Biochemist: Greasy side chains gain from being buried, while charges and backbone groups need partners once they lose their water. This site, on a DUF3293 domain-containing protein from Novimethylophilus kurashikiensis, mixes both kinds, and a nanobody has to satisfy them together.

The target sequence is: MFLPEYTVSVRIDEPARTLDDWLIRHSHKTWAFISAYNPLSQPLGDEENRHRHQQLIERVESRQQSWYEGMGRPDRNDWKPEYGLFLPGIAKRDALALAKRFQQIALVFSQRGQPPQLIYTGLSKQEA

The starting nanobody is: QVQLVESGGGLVQAGGSLRLSCAASGYTVDDYINGWFRQAPGKEREGVAAMIAKFGIELYADSVKGRFTISRDKGKNTVYLQMDSLKPEDTATYYCAAVSYTSTSDEFDHWGQGTQVTVSS

Predicted structure:
């Protein structure tokens, strides 16, 4: 049984949780956006998805990873929002590992100086 | 040359709604990170909402979550802020702003001149 070292009540020294902080310091630098919703793209109920979202928050906090909450709203037709975390400064390798831990097929990753890209974890539902 | 022009501000009673518009020229809104900021008298400017339209990602300040919605119309190259359930605490000058994904600056590159929103009780 692994116990987290960081408490959810104790954040890193820099208060990187305001929208200002993200917009001013991080939005045009390296970051990832990861959601824990609907693992392997299989729909789950709202309560289960909220639980998974909380687990993602706890995981990133245990790793001293700064985060800011966002929501994915890809389009108007099936626009039920999926909450996720914007993760400034995370390395690509760590972003992929985190997305795999939460059974996500893909995540959005931006490298400083380049437009953001959808990157794939390599997971798939091999069934279909 | 990049220009951002806000409109849609005004006086509204608490519980009411307004939609702000930010008409952008000189860049394509989907190629930039677009955001809304506000500043009330005697307070520091604060971020309200932002979008990364290419991936449908929206971010909101905690104080406006569930009440405000950022969006854009690609054809009009315009960013919107739909403000519902307005409170007197939302009274401020609202600014739209934009920064390129490839910017080397630690600041937003472009700002509008602002539009006033006043929410009366």
């Amino acid at each position: 049984m692994f116990l987290p070292e960081y408490t959810v009540s104790v954040r890193i020294d820099e208060p990187a949780r305001t929208l200002d902080d993200w917009l001013i310091r991080h939005s045009h630098k390296t970051w990832a956006f990861i959601s824990a919703y609907n693992p392997l793209s299989q729909p789950l109920g709202d309560e289960e998805n909220r639980h998974r979202h909380q687990q993602l928050i706890e995981r990133v906090e245990s790793r001293q990873q700064s985060w800011y909450e966002g929501m994915g709203r890809p389009d108007r037709n099936d626009w039920k929002p999926e909450y996720g975390l914007f993760l400034p400064g995370i390395a690509k390798r760590d972003a992929l590992a985190l997305a795999k831990r939460f059974q996500q097929i893909a995540l959005v990753f931006s490298q400083r100086g380049q437009p953001p890209q959808l990157i794939y974890t390599g997971l798939s539902k091999q069934e279909a | 040359q990049v220009q951002l022009v806000e409109s849609g501000g005004g006086l509204v009673q608490a519980g009411g709604s307004l939609r702000l518009s930010c008409a952008a020229s000189g860049y394509t809104v989907d190629d930039y990170i677009n955001g809304w900021f506000r500043q009330a008298p005697g307070k520091e400017r604060e971020g309200v909402a932002a979008m990364i339209a290419k991936f449908g990602i929206e971010l909101y300040a905690d104080s406006v979550k569930g009440r405000f919605t950022i969006s854009r119309d690609k054809g009009k190259n315009t960013v919107y802020l739909q403000m519902d359930s307005l409170k007197p605490e939302d009274t401020a000058t609202y600014y739209c702003a934009a920064v390129s994904y490839t910017s080397t600056s630690d600041e937003f590159d472009h700002w509008g001149q602002g539009t006033q929103v006043t929410v009366s009780s």

Numbering runs sequentially along each chain, without an antibody scheme. How do the two meet?

Structural biologist: Every structure and binding outcome here is a computer prediction, not a measurement. The binder's CDR2 lies against the target's strands and a helix bearing L19, W22 and L23. CDR3 reaches the target loops around H28 and P116. Each mutant is compared with the parent sequence, meaning the best design up to that point.

Biochemist: Is the S100→G/Y101→F mutant, changed in CDR3, predicted to bind worse than the starting sequence?

Structural biologist: No, better, and it becomes the parent sequence. Position 100 only grazes the target's H28 either way. Y101 rests on the target's P116, while F101 covers P115 too. Aromatic rings suit proline, and glycine may let the loop settle, but this pair cannot separate their contributions.

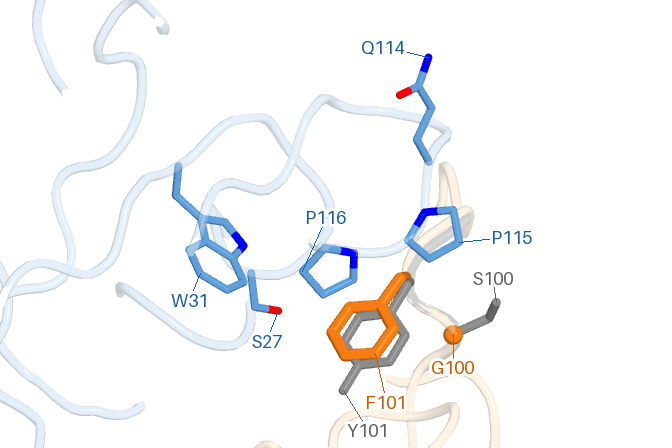
S100→G/Y101→F near the target's P115 and P116, with old side chains gray, new ones orange and target residues blue. Only one of the repeated predictions is pictured each time, with dashes for its possible hydrogen bonds; the text counts only contacts that most of the models share.

Biochemist: Could I33→D/F55→I, in CDR1 and CDR2, boost binding?

Structural biologist: No, predicted binding falls sharply, and the mutant has no reliable placement. In the parent sequence, I33 touches the target's S27, and F55 nestles against its V108, P116, Q117 and L118. Burying a charge or losing that ring could each be costly.

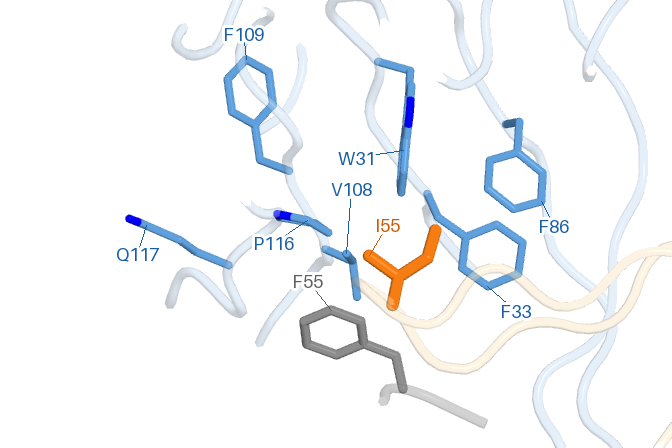
F55→I near the target's V108, P116 and Q117, overlaid on the parent's pose.

Biochemist: Where does F55→L alone stand relative to the parent sequence?

Structural biologist: Far behind in predicted binding, with no dependable pose. Leucine is still hydrophobic, so greasiness seems insufficient here. The patch from V108 to L118 on the target probably needs the reach and flat face of a ring.

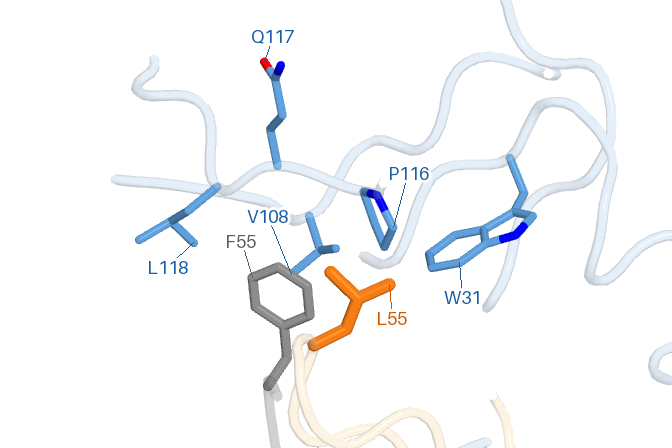
F55→L beside the target's V108, P116 and L118, superimposed on the parent's pose.

Biochemist: Judge T102→Q/S105→L in CDR3: does predicted binding drop?

Structural biologist: Yes, steeply, and the docking becomes uncertain. The parent's T102 sits against the target's G113 and Q114, and S105 makes a backbone hydrogen bond with H28. Larger side chains might crowd these close approaches, though either mutation could be responsible.

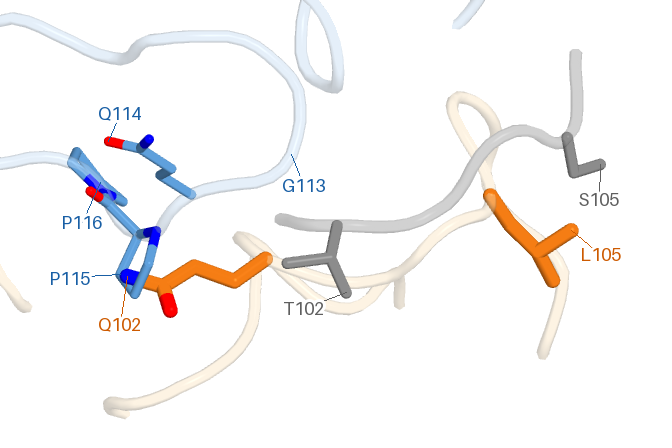
T102→Q/S105→L with the target's G113 to P116, laid over the parent's pose.

Biochemist: Does I52→R/F55→Y in CDR2 favour binding or disfavour it?

Structural biologist: The prediction strongly disfavours it and offers no trustworthy arrangement. The parent's I52 contacts the target's W31 and F86, an awkward place for a long, charged arginine. Tyrosine also brings a hydroxyl to the largely nonpolar surroundings of F55, so the blame stays undivided.

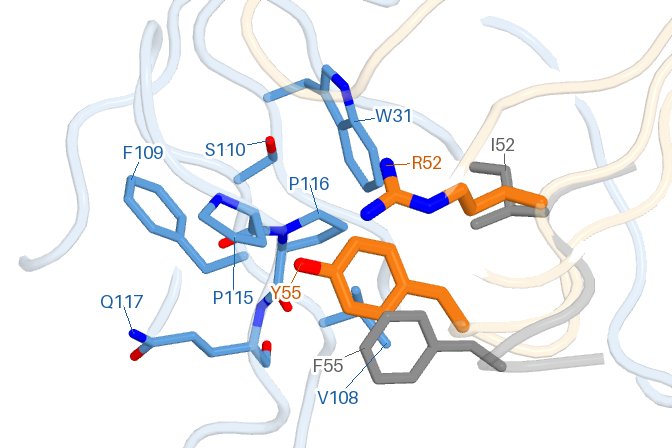
I52→R/F55→Y near the target's W31, V108 and P116, overlaid on the parent's pose.

Biochemist: Is F55→I/D106→Y expected to bind worse than the parent sequence?

Structural biologist: Yes, much worse, and its position on the target is unresolved. The parent's D106, in CDR3, only brushes the target's I24 and H28. Losing the F55 ring could be explanation enough, given the leucine result, so we learn little about tyrosine at 106.

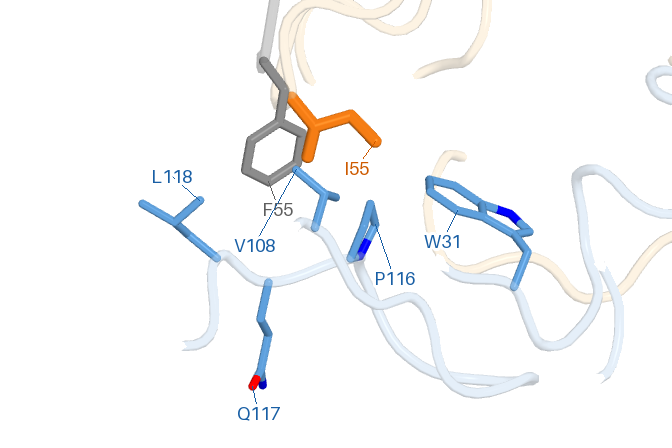
F55→I beside the target's V108, P116 and L118, placed in the parent's pose.

Biochemist: Could L59→W in CDR2 strengthen binding?

Structural biologist: No, it is predicted to weaken it greatly. Tryptophan meets the same target residues as leucine, L19, W22 and F86, but the binder's I52 loses its contact with F86. I infer that the indole is too bulky and disturbs the neighbouring packing.

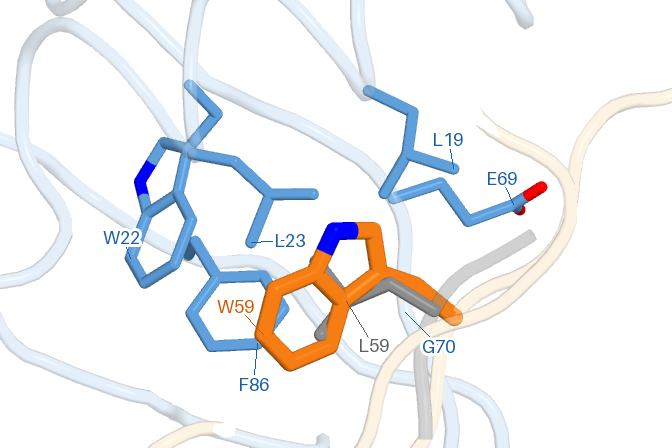
L59→W among the target's L19, W22, L23 and F86.

Biochemist: Where does T102→N/S103→R in CDR3 stand?

Structural biologist: Far behind the parent sequence in the prediction, with no convincing pose. Asparagine replaces the threonine lying on the target's G113 and Q114, and arginine replaces a serine that skims H28. Both mutants altering T102 fare badly, which hints that threonine fits well, but each carries a second mutation.

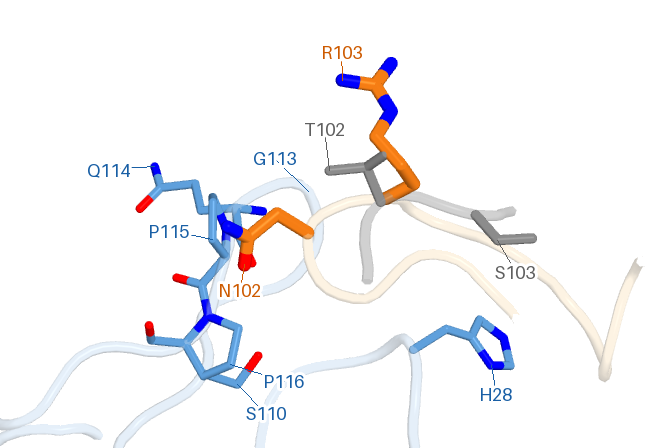
T102→N/S103→R near the target's H28, G113 and Q114, superimposed on the parent's pose.

Biochemist: Judge F108→V in the binder's CDR3: does predicted binding drop?

Structural biologist: No, it climbs, and this mutant becomes the parent sequence. F108 leans on the target's L23, whereas valine only just reaches I24. Meanwhile the binder's D106 gains a hydrogen bond to the target's H28. Removing bulk may let the loop seat better, outweighing the lost contact.

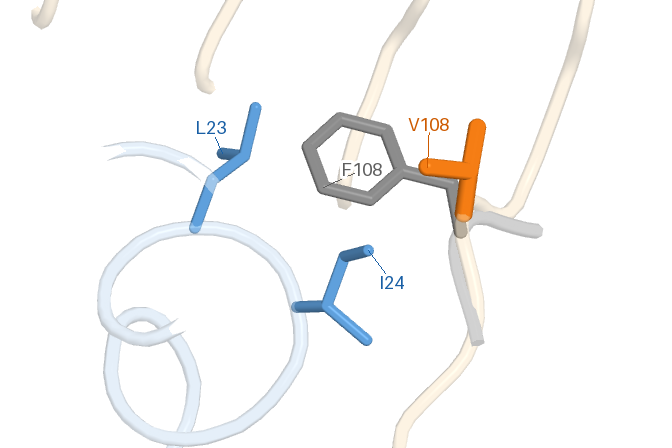
F108→V beside the target's L23 and I24.

Biochemist: Does F55→Y/G100→P favour binding or disfavour it?

Structural biologist: It disfavours it, by the prediction. Y55 keeps the target's V108, P116 and Q117 and hydrogen-bonds to the P116 backbone, but loses L118. P100 has no steady contact, where glycine grazed H28. The binder's T104 gains a backbone hydrogen bond with the target's R112, while V99 leaves L23. The new bonds apparently don't compensate, and either the hydroxyl or the stiffer loop could be at fault.

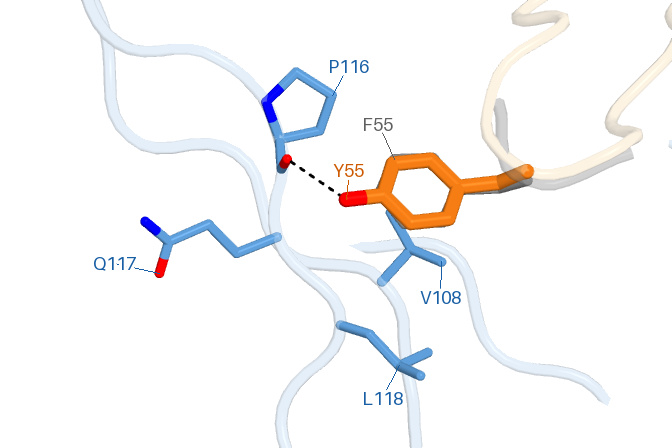
F55→Y with the target's V108, P116, Q117 and L118.

Biochemist: Is I52→F predicted to bind worse than the parent sequence?

Structural biologist: Yes, far worse. Isoleucine now touches the target's W22, W31 and F86, and phenylalanine keeps only the last two. The binder's A50 and V108 gain contacts with the target's L23 and I24, but its I33, V99 and S103 lose theirs with W22, L23 and H28, respectively. The larger ring probably pushes the surrounding interface out of fit.

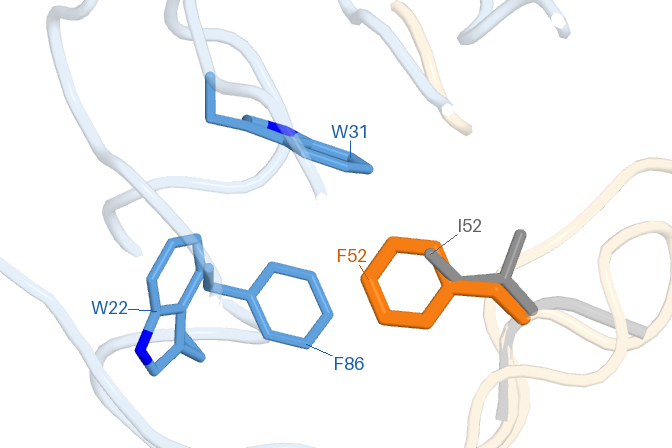
I52→F against the target's W22, W31 and F86.

Biochemist: Could F101→L boost binding?

Structural biologist: No, predicted binding stays about level, so F101 remains. Leucine holds the target's P116 but gives up P115. The binder's T104 gains a backbone hydrogen bond with R112, and S103 slips off H28. Unlike position 55, this one seems to manage without a ring.

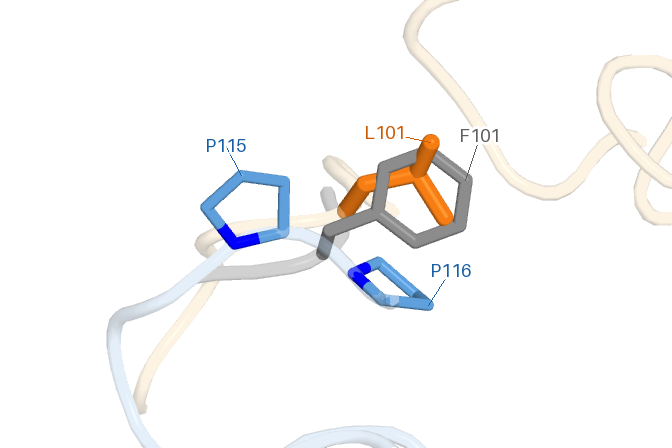
F101→L next to the target's P115 and P116.

Biochemist: Where does K54→R/E107→S, in CDR2 and CDR3, stand?

Structural biologist: Ahead in predicted binding, and both mutations enter the parent sequence. Position 54 has only a glancing contact with the target's P116, and 107 with I24, before and after. The contacts don't explain the gain, and neither mutation can be credited alone.

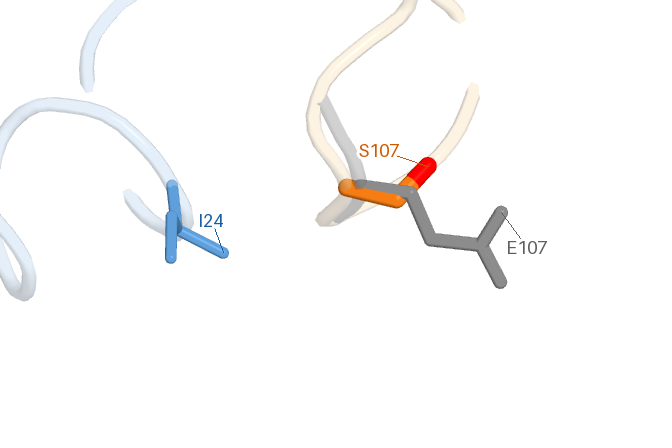
E107→S near the target's I24.

Biochemist: Judge L59→W in this updated parent sequence: does predicted binding drop?

Structural biologist: Yes, heavily. This time the binder shifts, and tryptophan lies on the target's L23 instead of leucine's L19, W22 and F86. The binder's I33 and F37 lose L23, and I52 again loses F86. Both backgrounds suggest a space too tight for an indole.

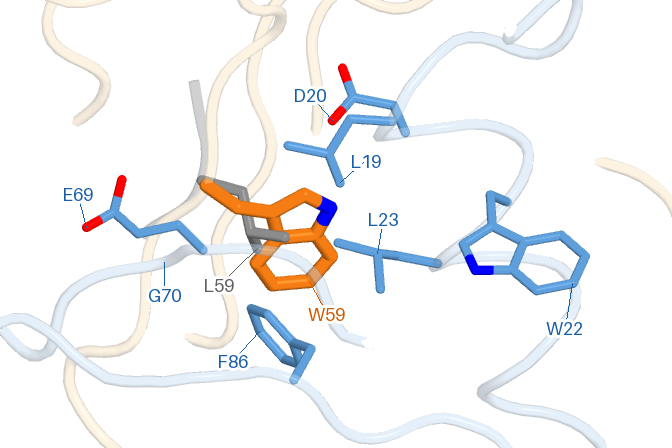
L59→W with the target's L19, W22, L23 and F86.

Biochemist: Does F101→Y, restoring the original residue, favour binding or disfavour it?

Structural biologist: Neither, it seems from the prediction, and the parent sequence keeps F101. Both rings cover the target's P115 and P116, so the hydroxyl appears unimportant. That hints that S100→G drove the first gain, although the background has since changed.

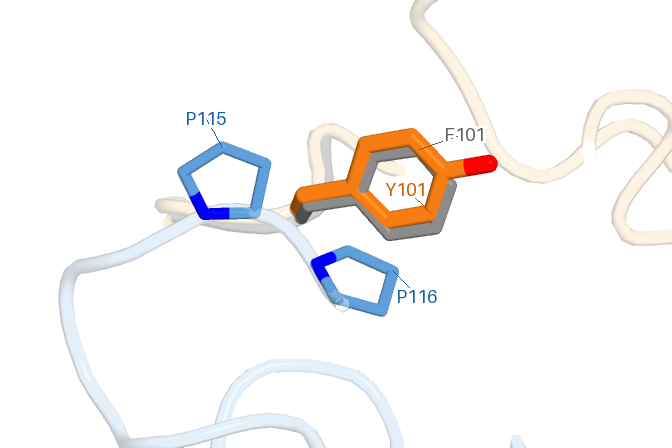
F101→Y over the target's P115 and P116.

Biochemist: Is I52→F/F55→I expected to bind worse than the parent sequence?

Structural biologist: Yes, much worse, and no pose is credible. The swap preserves composition, but adds bulk where I52 fits the target's W22, W31 and F86, and removes the ring that reaches V108 and L118. As the single mutants suggest, shape seems to matter at each position.

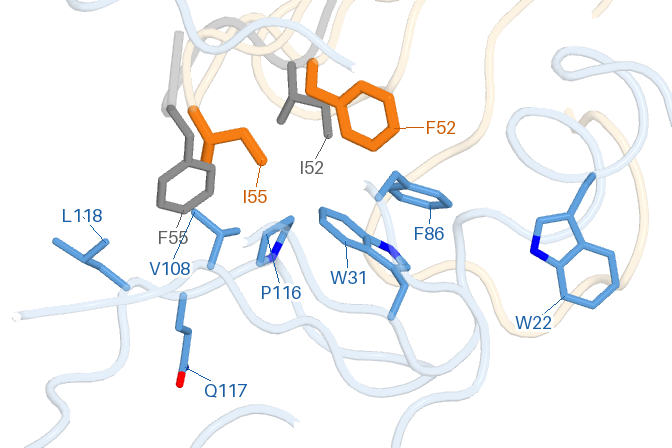
I52→F/F55→I near the target's W22, W31, F86 and V108, laid over the parent's pose.

Biochemist: Which design comes out best overall?

Structural biologist: The one carrying K54→R/S100→G/Y101→F/E107→S/F108→V. It is predicted to bind far better than the start, with a confidently modelled interface.

Its sequence is: QVQLVESGGGLVQAGGSLRLSCAASGYTVDDYINGWFRQAPGKEREGVAAMIARFGIELYADSVKGRFTISRDKGKNTVYLQMDSLKPEDTATYYCAAVGFTSTSDSVDHWGQGTQVTVSS

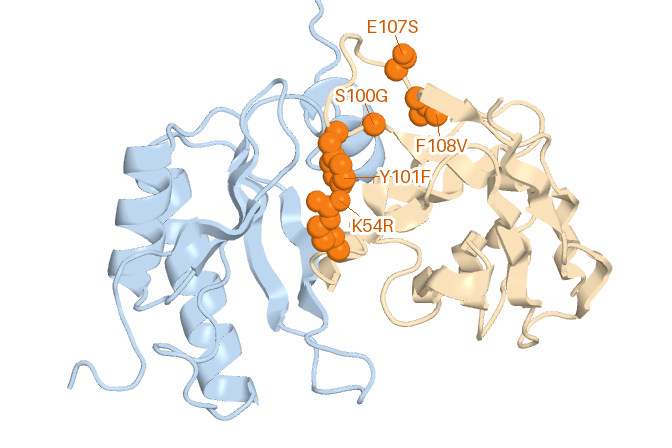
The final complex, with the target pale blue, the binder pale orange and side chains that differ from the start as orange spheres.

Biochemist: So what does this target want from a binder?

Structural biologist: The predictions favour a closely fitted hydrophobic core in CDR2. That means phenylalanine at 55 against the target's V108, P116, Q117 and L118, isoleucine at 52 against W22, W31 and F86, and leucine at 59 against L19, W22 and F86. The binder's I33, F37 and V99 cover the target's L23.

Polar contacts border that core. The binder's G56 and E58 pair backbone to backbone with the target's R73 and M71, while E58, K65 and D106 form salt bridges with its R73, E69 and K29. No mutant tests those bonds in isolation.

In CDR3, the predictions accept phenylalanine, tyrosine or leucine at 101, over the target's P116, and prefer valine to phenylalanine at 108. Glycine at 100, arginine at 54 and serine at 107 are supported only as parts of pairs. They argue against swapping the ring at 55 for an aliphatic side chain, against large aromatics at 52 or 59, and, less certainly, against enlarging the small residues at 102, 103 and 105.